Reading a nanobody interface on ParE, replacement by replacement

Near the start of ParE, a plasmid stabilization protein from Myxococcia, a glutamate sits on a strand, offering its charged tip for hydrogen bonds and its stem for packing. Our binder, a nanobody, is modelled against this strand and its surroundings.

Target: MIHLELHPGAAQEVDAIIDWYEDQREGLGAEFLAQLRRDLQSITENPRTNPPWPGARTRALDVRRFIMERFPFVLPYVMREDLVVVLAIAHVRRRPGYWLERAKPPRRR

Starting binder: QVQLVESGGGLVQAGGSLRLSCAASGFTVSTYSMYWYRQAPGKEREWVAAIKKIFDTIEYADSVKGRFTISRDNAKNTVYLQMNSLKPEDTAVYYCYVYNSDHYWGQGTQVTVSA

Every structure and binding effect here is computed rather than measured, and could be mistaken. Residues are numbered sequentially along each chain, without an antibody scheme, making that glutamate Glu5. Each variant is built on, and compared with, the best design so far: the template.

Say we engineer p.Tyr97Leu into the binder's CDR3 loop. Is the prediction a gain, a loss or no real change in binding? Result: a large predicted loss. Tyr97 rests against the target's strand residue Leu83, but with leucine the binder has no reliable placement. Leucine is hydrophobic too, so the ring's reach or flatness may matter.

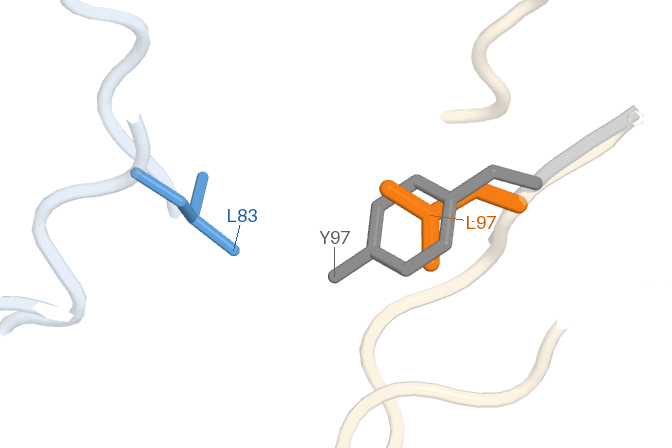
p.Tyr97Leu beside the target's Leu83, with the old side chain gray, the new one orange and target residues blue. These views use one predicted model apiece and draw its polar contacts as dashes; only those that persist from model to model count as bonds in the text.

Is predicted binding enhanced by p.Tyr35Leu, in CDR1? Result: no, greatly diminished. Tyr35 lies against the target's His3 and Glu5 and hydrogen-bonds to Glu5. Leucine has neither ring nor hydroxyl, which plausibly explains why no convincing complex emerges.

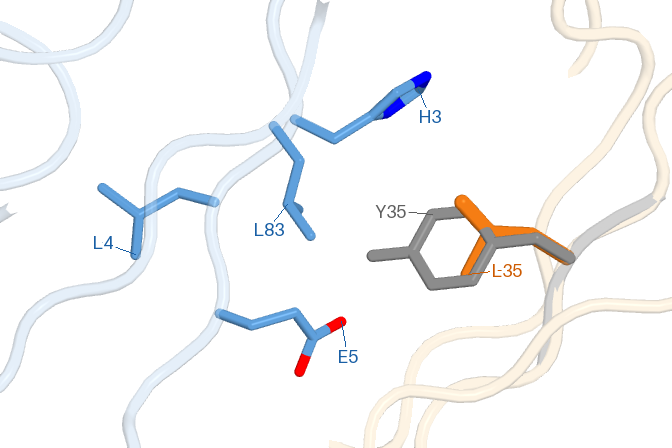
p.Tyr35Leu laid onto the earlier pose, with the target's His3, Leu4, Glu5 and Leu83.

Say whether p.Tyr97Gly raises predicted binding. Result: it doesn't; it lowers it sharply. Glycine leaves no side chain to cover the target's Leu83, and may also loosen the base of CDR3. The binder's position becomes uncertain.

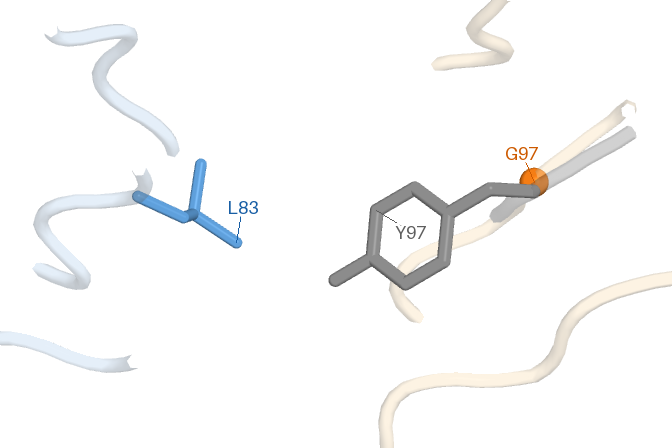
p.Tyr97Gly beside the target's Leu83.

Good or bad for predicted binding: p.Phe55Leu, in CDR2? Result: very bad, by the prediction. Phe55 leans on Arg37 and Leu40 in a target helix, while the variant finds no dependable fit. An aromatic face can lie along an arginine, something branched leucine probably does less well.

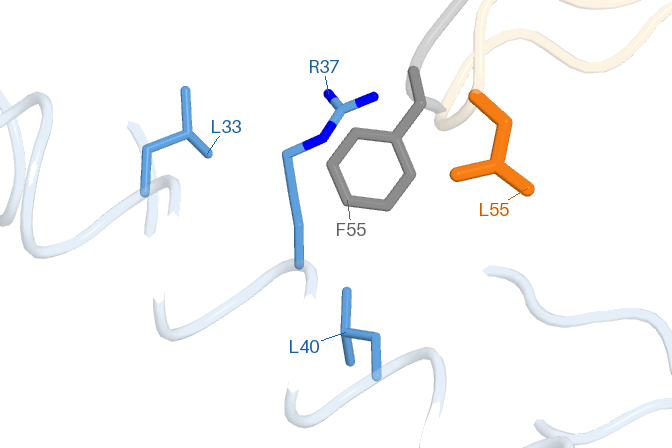
p.Phe55Leu with the target's Leu33, Arg37 and Leu40.

Would the binder be expected to bind better or worse after p.Tyr99Leu, in CDR3? Result: much worse, apparently. Tyr99 spans the target's Glu5 and Val85, on separate strands. Leucine may be too short to bridge them, and the modelled complex loses its certainty.

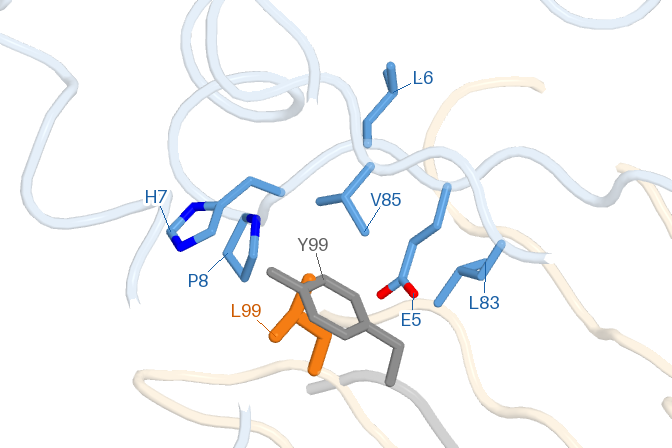
p.Tyr99Leu with the target's Glu5, Leu6, His7, Pro8, Leu83 and Val85.

Suppose we introduce p.Ser33Asn/p.Phe55Gln, in CDR1 and CDR2. Gain, loss or no real change in the prediction? Result: a large predicted loss. The binder's Ser33 hydrogen-bonds to the target's Glu5, and asparagine could crowd that spot, while glutamine puts a polar group where Phe55 meets the helix. No trustworthy arrangement remains, and either replacement could be responsible.

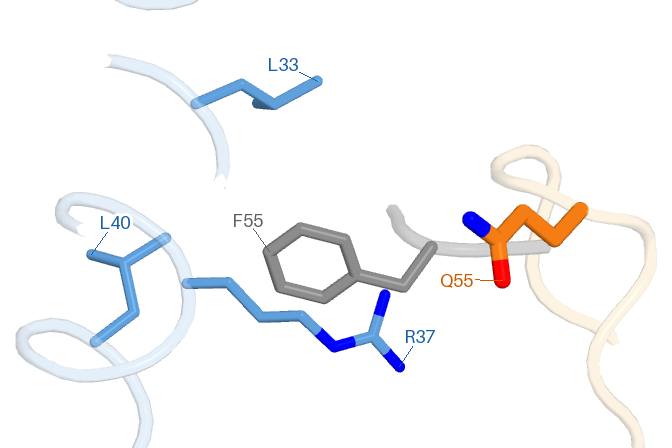
p.Phe55Gln laid onto the earlier pose, with the target's Leu33, Arg37 and Leu40.

Does p.Tyr97Phe enhance predicted binding? Result: yes, it is enhanced. The ring keeps its contact with the target's Leu83, which the binder's Tyr99 and His103 now touch as well. Dropping a hydroxyl with no hydrogen bond to the target may let this cluster close more snugly. This variant becomes the template.

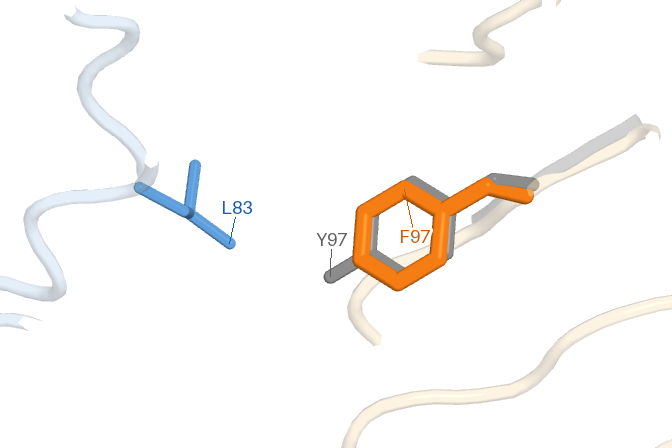
p.Tyr97Phe beside the target's Leu83.

Say whether p.Lys52Arg/p.Tyr99Arg, in CDR2 and CDR3, raises predicted binding. Result: it doesn't; it falls steeply. In the template, Lys52 touches and hydrogen-bonds to the target's His3, while Tyr99 covers Glu5, His7, Leu83 and Val85. The variant cannot be placed with confidence. Arginine may suit Tyr99's partly nonpolar bed poorly, though this pair cannot apportion blame.

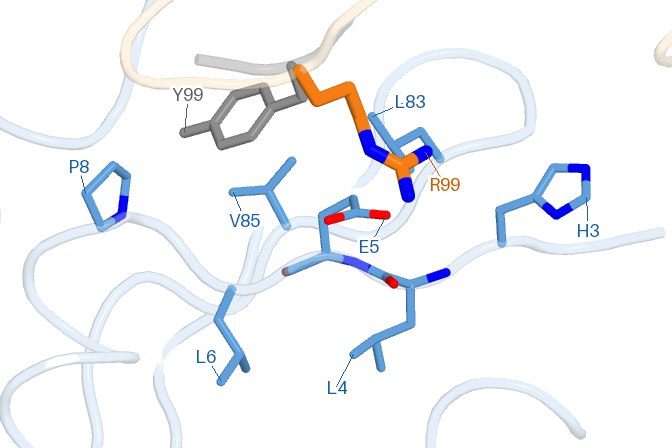
p.Tyr99Arg laid onto the earlier pose, with target residues including Glu5, Leu83 and Val85.

Is p.Ile54Leu/p.Ser101Ala, in CDR2 and CDR3, good or bad for predicted binding? Result: very good, by the prediction. Leu54 meets the target's Leu6, as isoleucine did. Ser101 only grazes the target's His7, Pro8 and Lys104, whereas Ala101 settles against His7 and Pro8. A methyl plausibly suits those rings better than a hydroxyl, but neither replacement is tested alone. Both join the template.

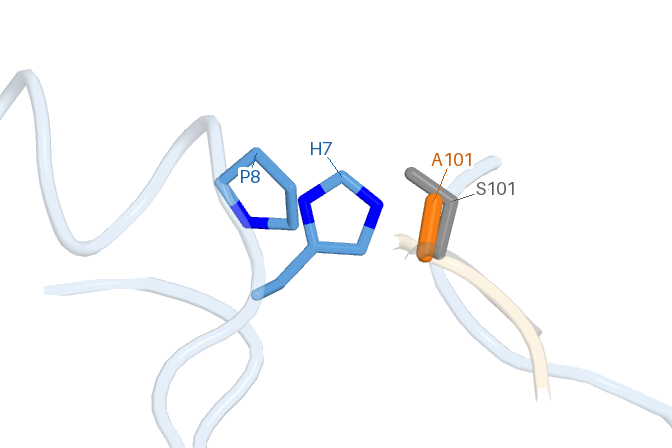
p.Ser101Ala with the target's His7 and Pro8.

Should the binder bind better or worse, as modelled, after p.Tyr35Trp? Result: far worse, apparently. Tryptophan is aromatic but bulkier, and lacks the hydroxyl that Tyr35 offers the target's Glu5. As with leucine, no clear binding mode emerges, suggesting that both tyrosine's shape and its hydrogen bond may count.

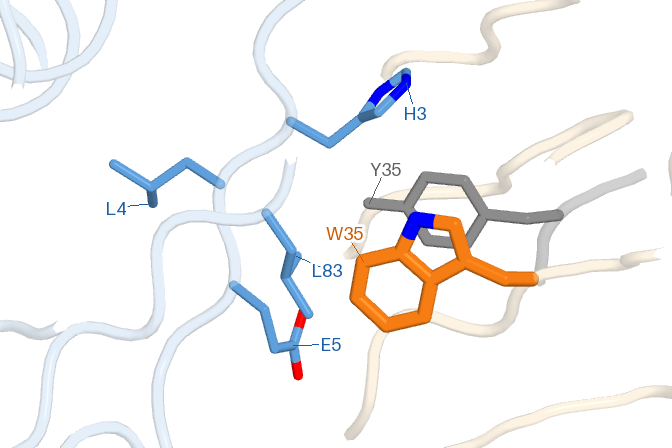
p.Tyr35Trp with the target's His3, Leu4, Glu5 and Leu83.

Say we put p.His103Tyr into CDR3. Is a gain, a loss or no real change expected? Result: a predicted gain. His103 touches the target's Arg80 and Leu83; tyrosine keeps both and reaches Val85, probably thanks to its larger ring. Elsewhere, the binder's Glu59 picks up the target's Met1, and Tyr99 lets go of Leu83. Tyr103 is carried into the template.

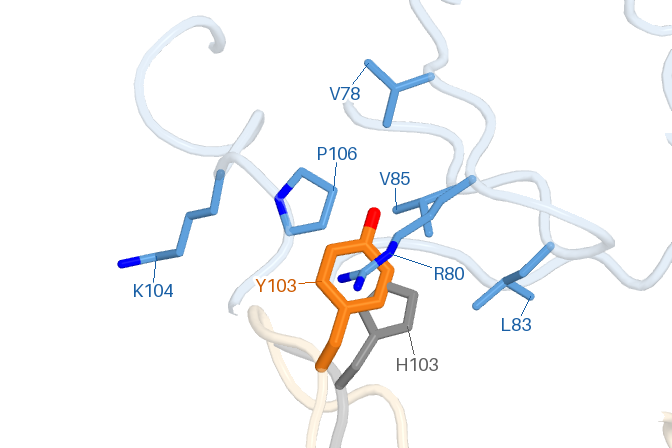
p.His103Tyr with target residues including Arg80, Leu83 and Val85.

Is predicted binding enhanced by p.Phe55Met/p.Asp102Thr, in CDR2 and CDR3? Result: no, strongly diminished. In the template, Phe55 rests on the target's Arg37, while Asp102 touches Lys104 and forms a salt bridge with Arg107. Neither new residue holds a lasting contact, the binder shifts, and its Ala101 leaves the target's His7. Losing the ring, the charge or both could explain it.

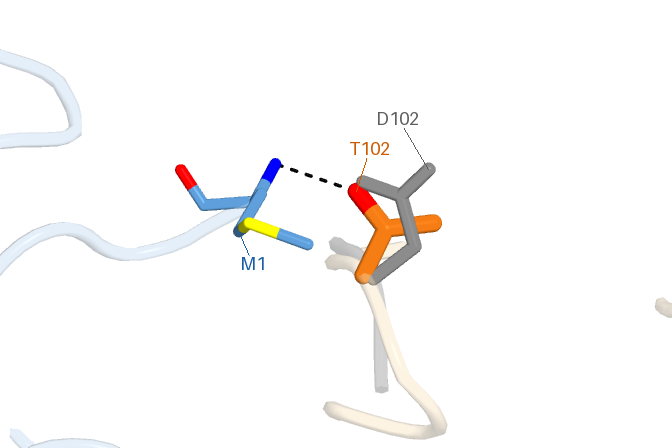
p.Asp102Thr with the target's Met1, the old binder laid onto the new pose.

Say whether p.Leu54Trp raises predicted binding. Result: it doesn't; it drops a long way. Tryptophan keeps the target's Leu6 and adds Leu40, and the binder's Tyr103 gains Lys104, although Ala101 loses His7. These contacts don't readily explain the drop. The bulky ring may strain the fit, so touching more need not help.

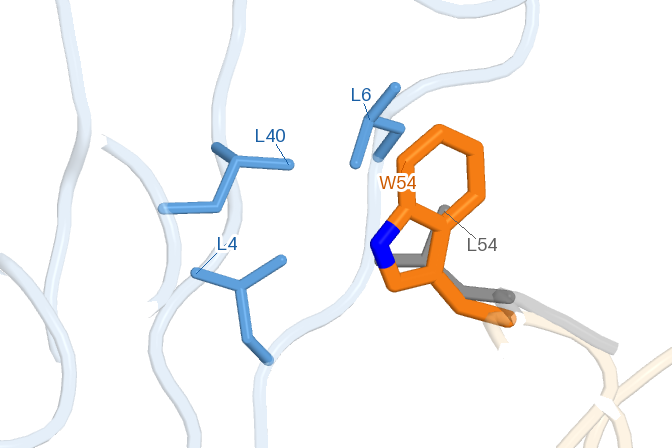
p.Leu54Trp with the target's Leu4, Leu6 and Leu40.

Good or bad for predicted binding: p.Tyr103Leu? Result: very bad, in the model. Tyr103 stretches across the target's Arg80, Leu83 and Val85, but the leucine variant has no well-defined position. Histidine and tyrosine both offer a flat ring with a polar edge, which may be what this spot prefers.

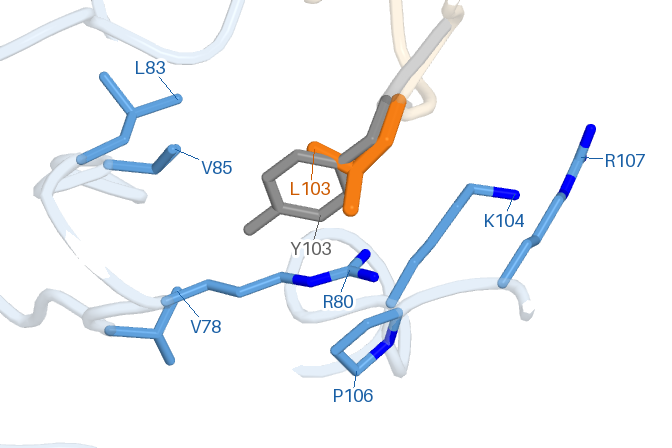
p.Tyr103Leu laid onto the earlier pose, with target residues including Arg80, Leu83 and Val85.

Would we expect better or worse binding after p.Tyr99Arg alone? Result: much worse, apparently. Tyr99 now covers the target's Glu5, His7 and Val85. Arginine could in principle pair with Glu5, yet no credible complex appears. Since leucine fares badly too, the ring seems more useful than charge or hydrophobicity alone.

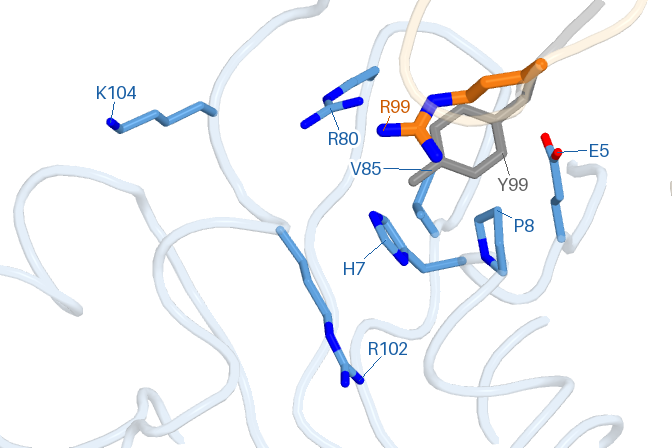
p.Tyr99Arg with target residues including Glu5, His7 and Val85.

Suppose we make p.Phe55Leu/p.Tyr103Asp. Gain, loss or no real change in predicted binding? Result: a large predicted loss. Leu55 still touches the target's Arg37. Asp103 forms a salt bridge with Arg80 and meets Pro106, but abandons Leu83 and Val85. The binder's Arg45 loses its salt bridge to Glu81, Ala101 loses His7, and Asp102 loses Lys104. The new charge pair apparently cannot compensate, though p.Phe55Leu, costly alone earlier, may share the blame.

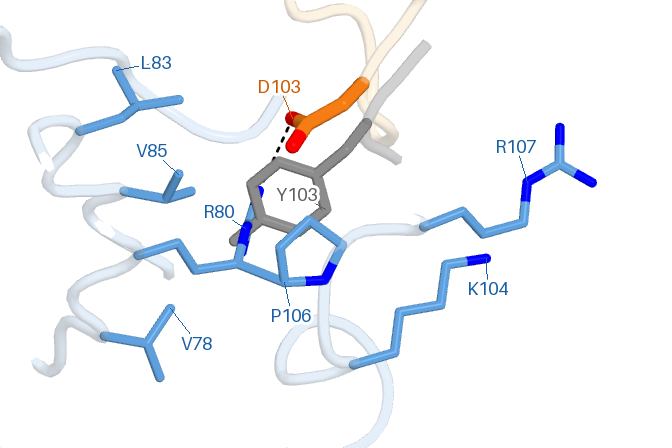
p.Tyr103Asp with target residues including Arg80, Leu83, Val85 and Pro106.

The best design overall is p.Ile54Leu/p.Tyr97Phe/p.Ser101Ala/p.His103Tyr, predicted to bind far better than the start, with a confidently modelled interface.

Final binder: QVQLVESGGGLVQAGGSLRLSCAASGFTVSTYSMYWYRQAPGKEREWVAAIKKLFDTIEYADSVKGRFTISRDNAKNTVYLQMNSLKPEDTAVYYCFVYNADYYWGQGTQVTVSA

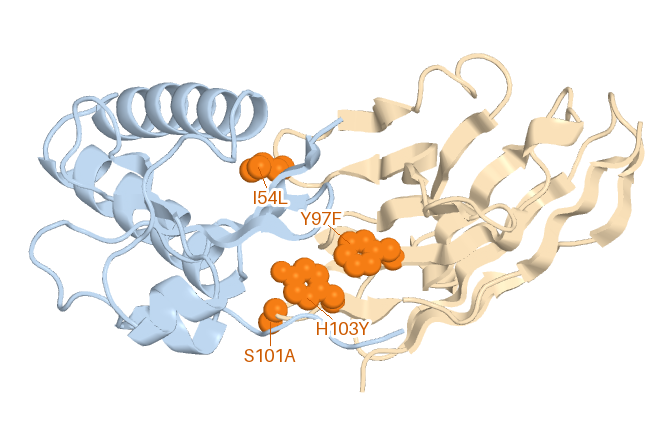
The whole final complex, with the target pale blue, the binder pale orange and side chains that differ from the start as orange spheres.

So what does ParE want? The predictions favor aromatic rings over its strands: binder Phe97 on Leu83, Tyr99 across Glu5, His7 and Val85, and Tyr103 across Arg80, Leu83 and Val85. They favor tyrosine at binder position 35, hydrogen-bonding to Glu5 alongside Ser33, and phenylalanine at 55 against Arg37. Modest nonpolar side chains are favored as a pair, Leu54 on the target's Leu6 and Ala101 on His7 and Pro8.

The modelled interface also keeps binder Lys52 on His3, Asp102 paired with Arg107, and the framework's Tyr37 on Asp82, Arg45 on Glu81 and Trp47 on Met1 and His3, though no variant tests these individually. The predictions argue against leucine in place of the rings at 35, 55, 97, 99 or 103, glycine at 97, tryptophan at 35 or 54, and arginine at 99.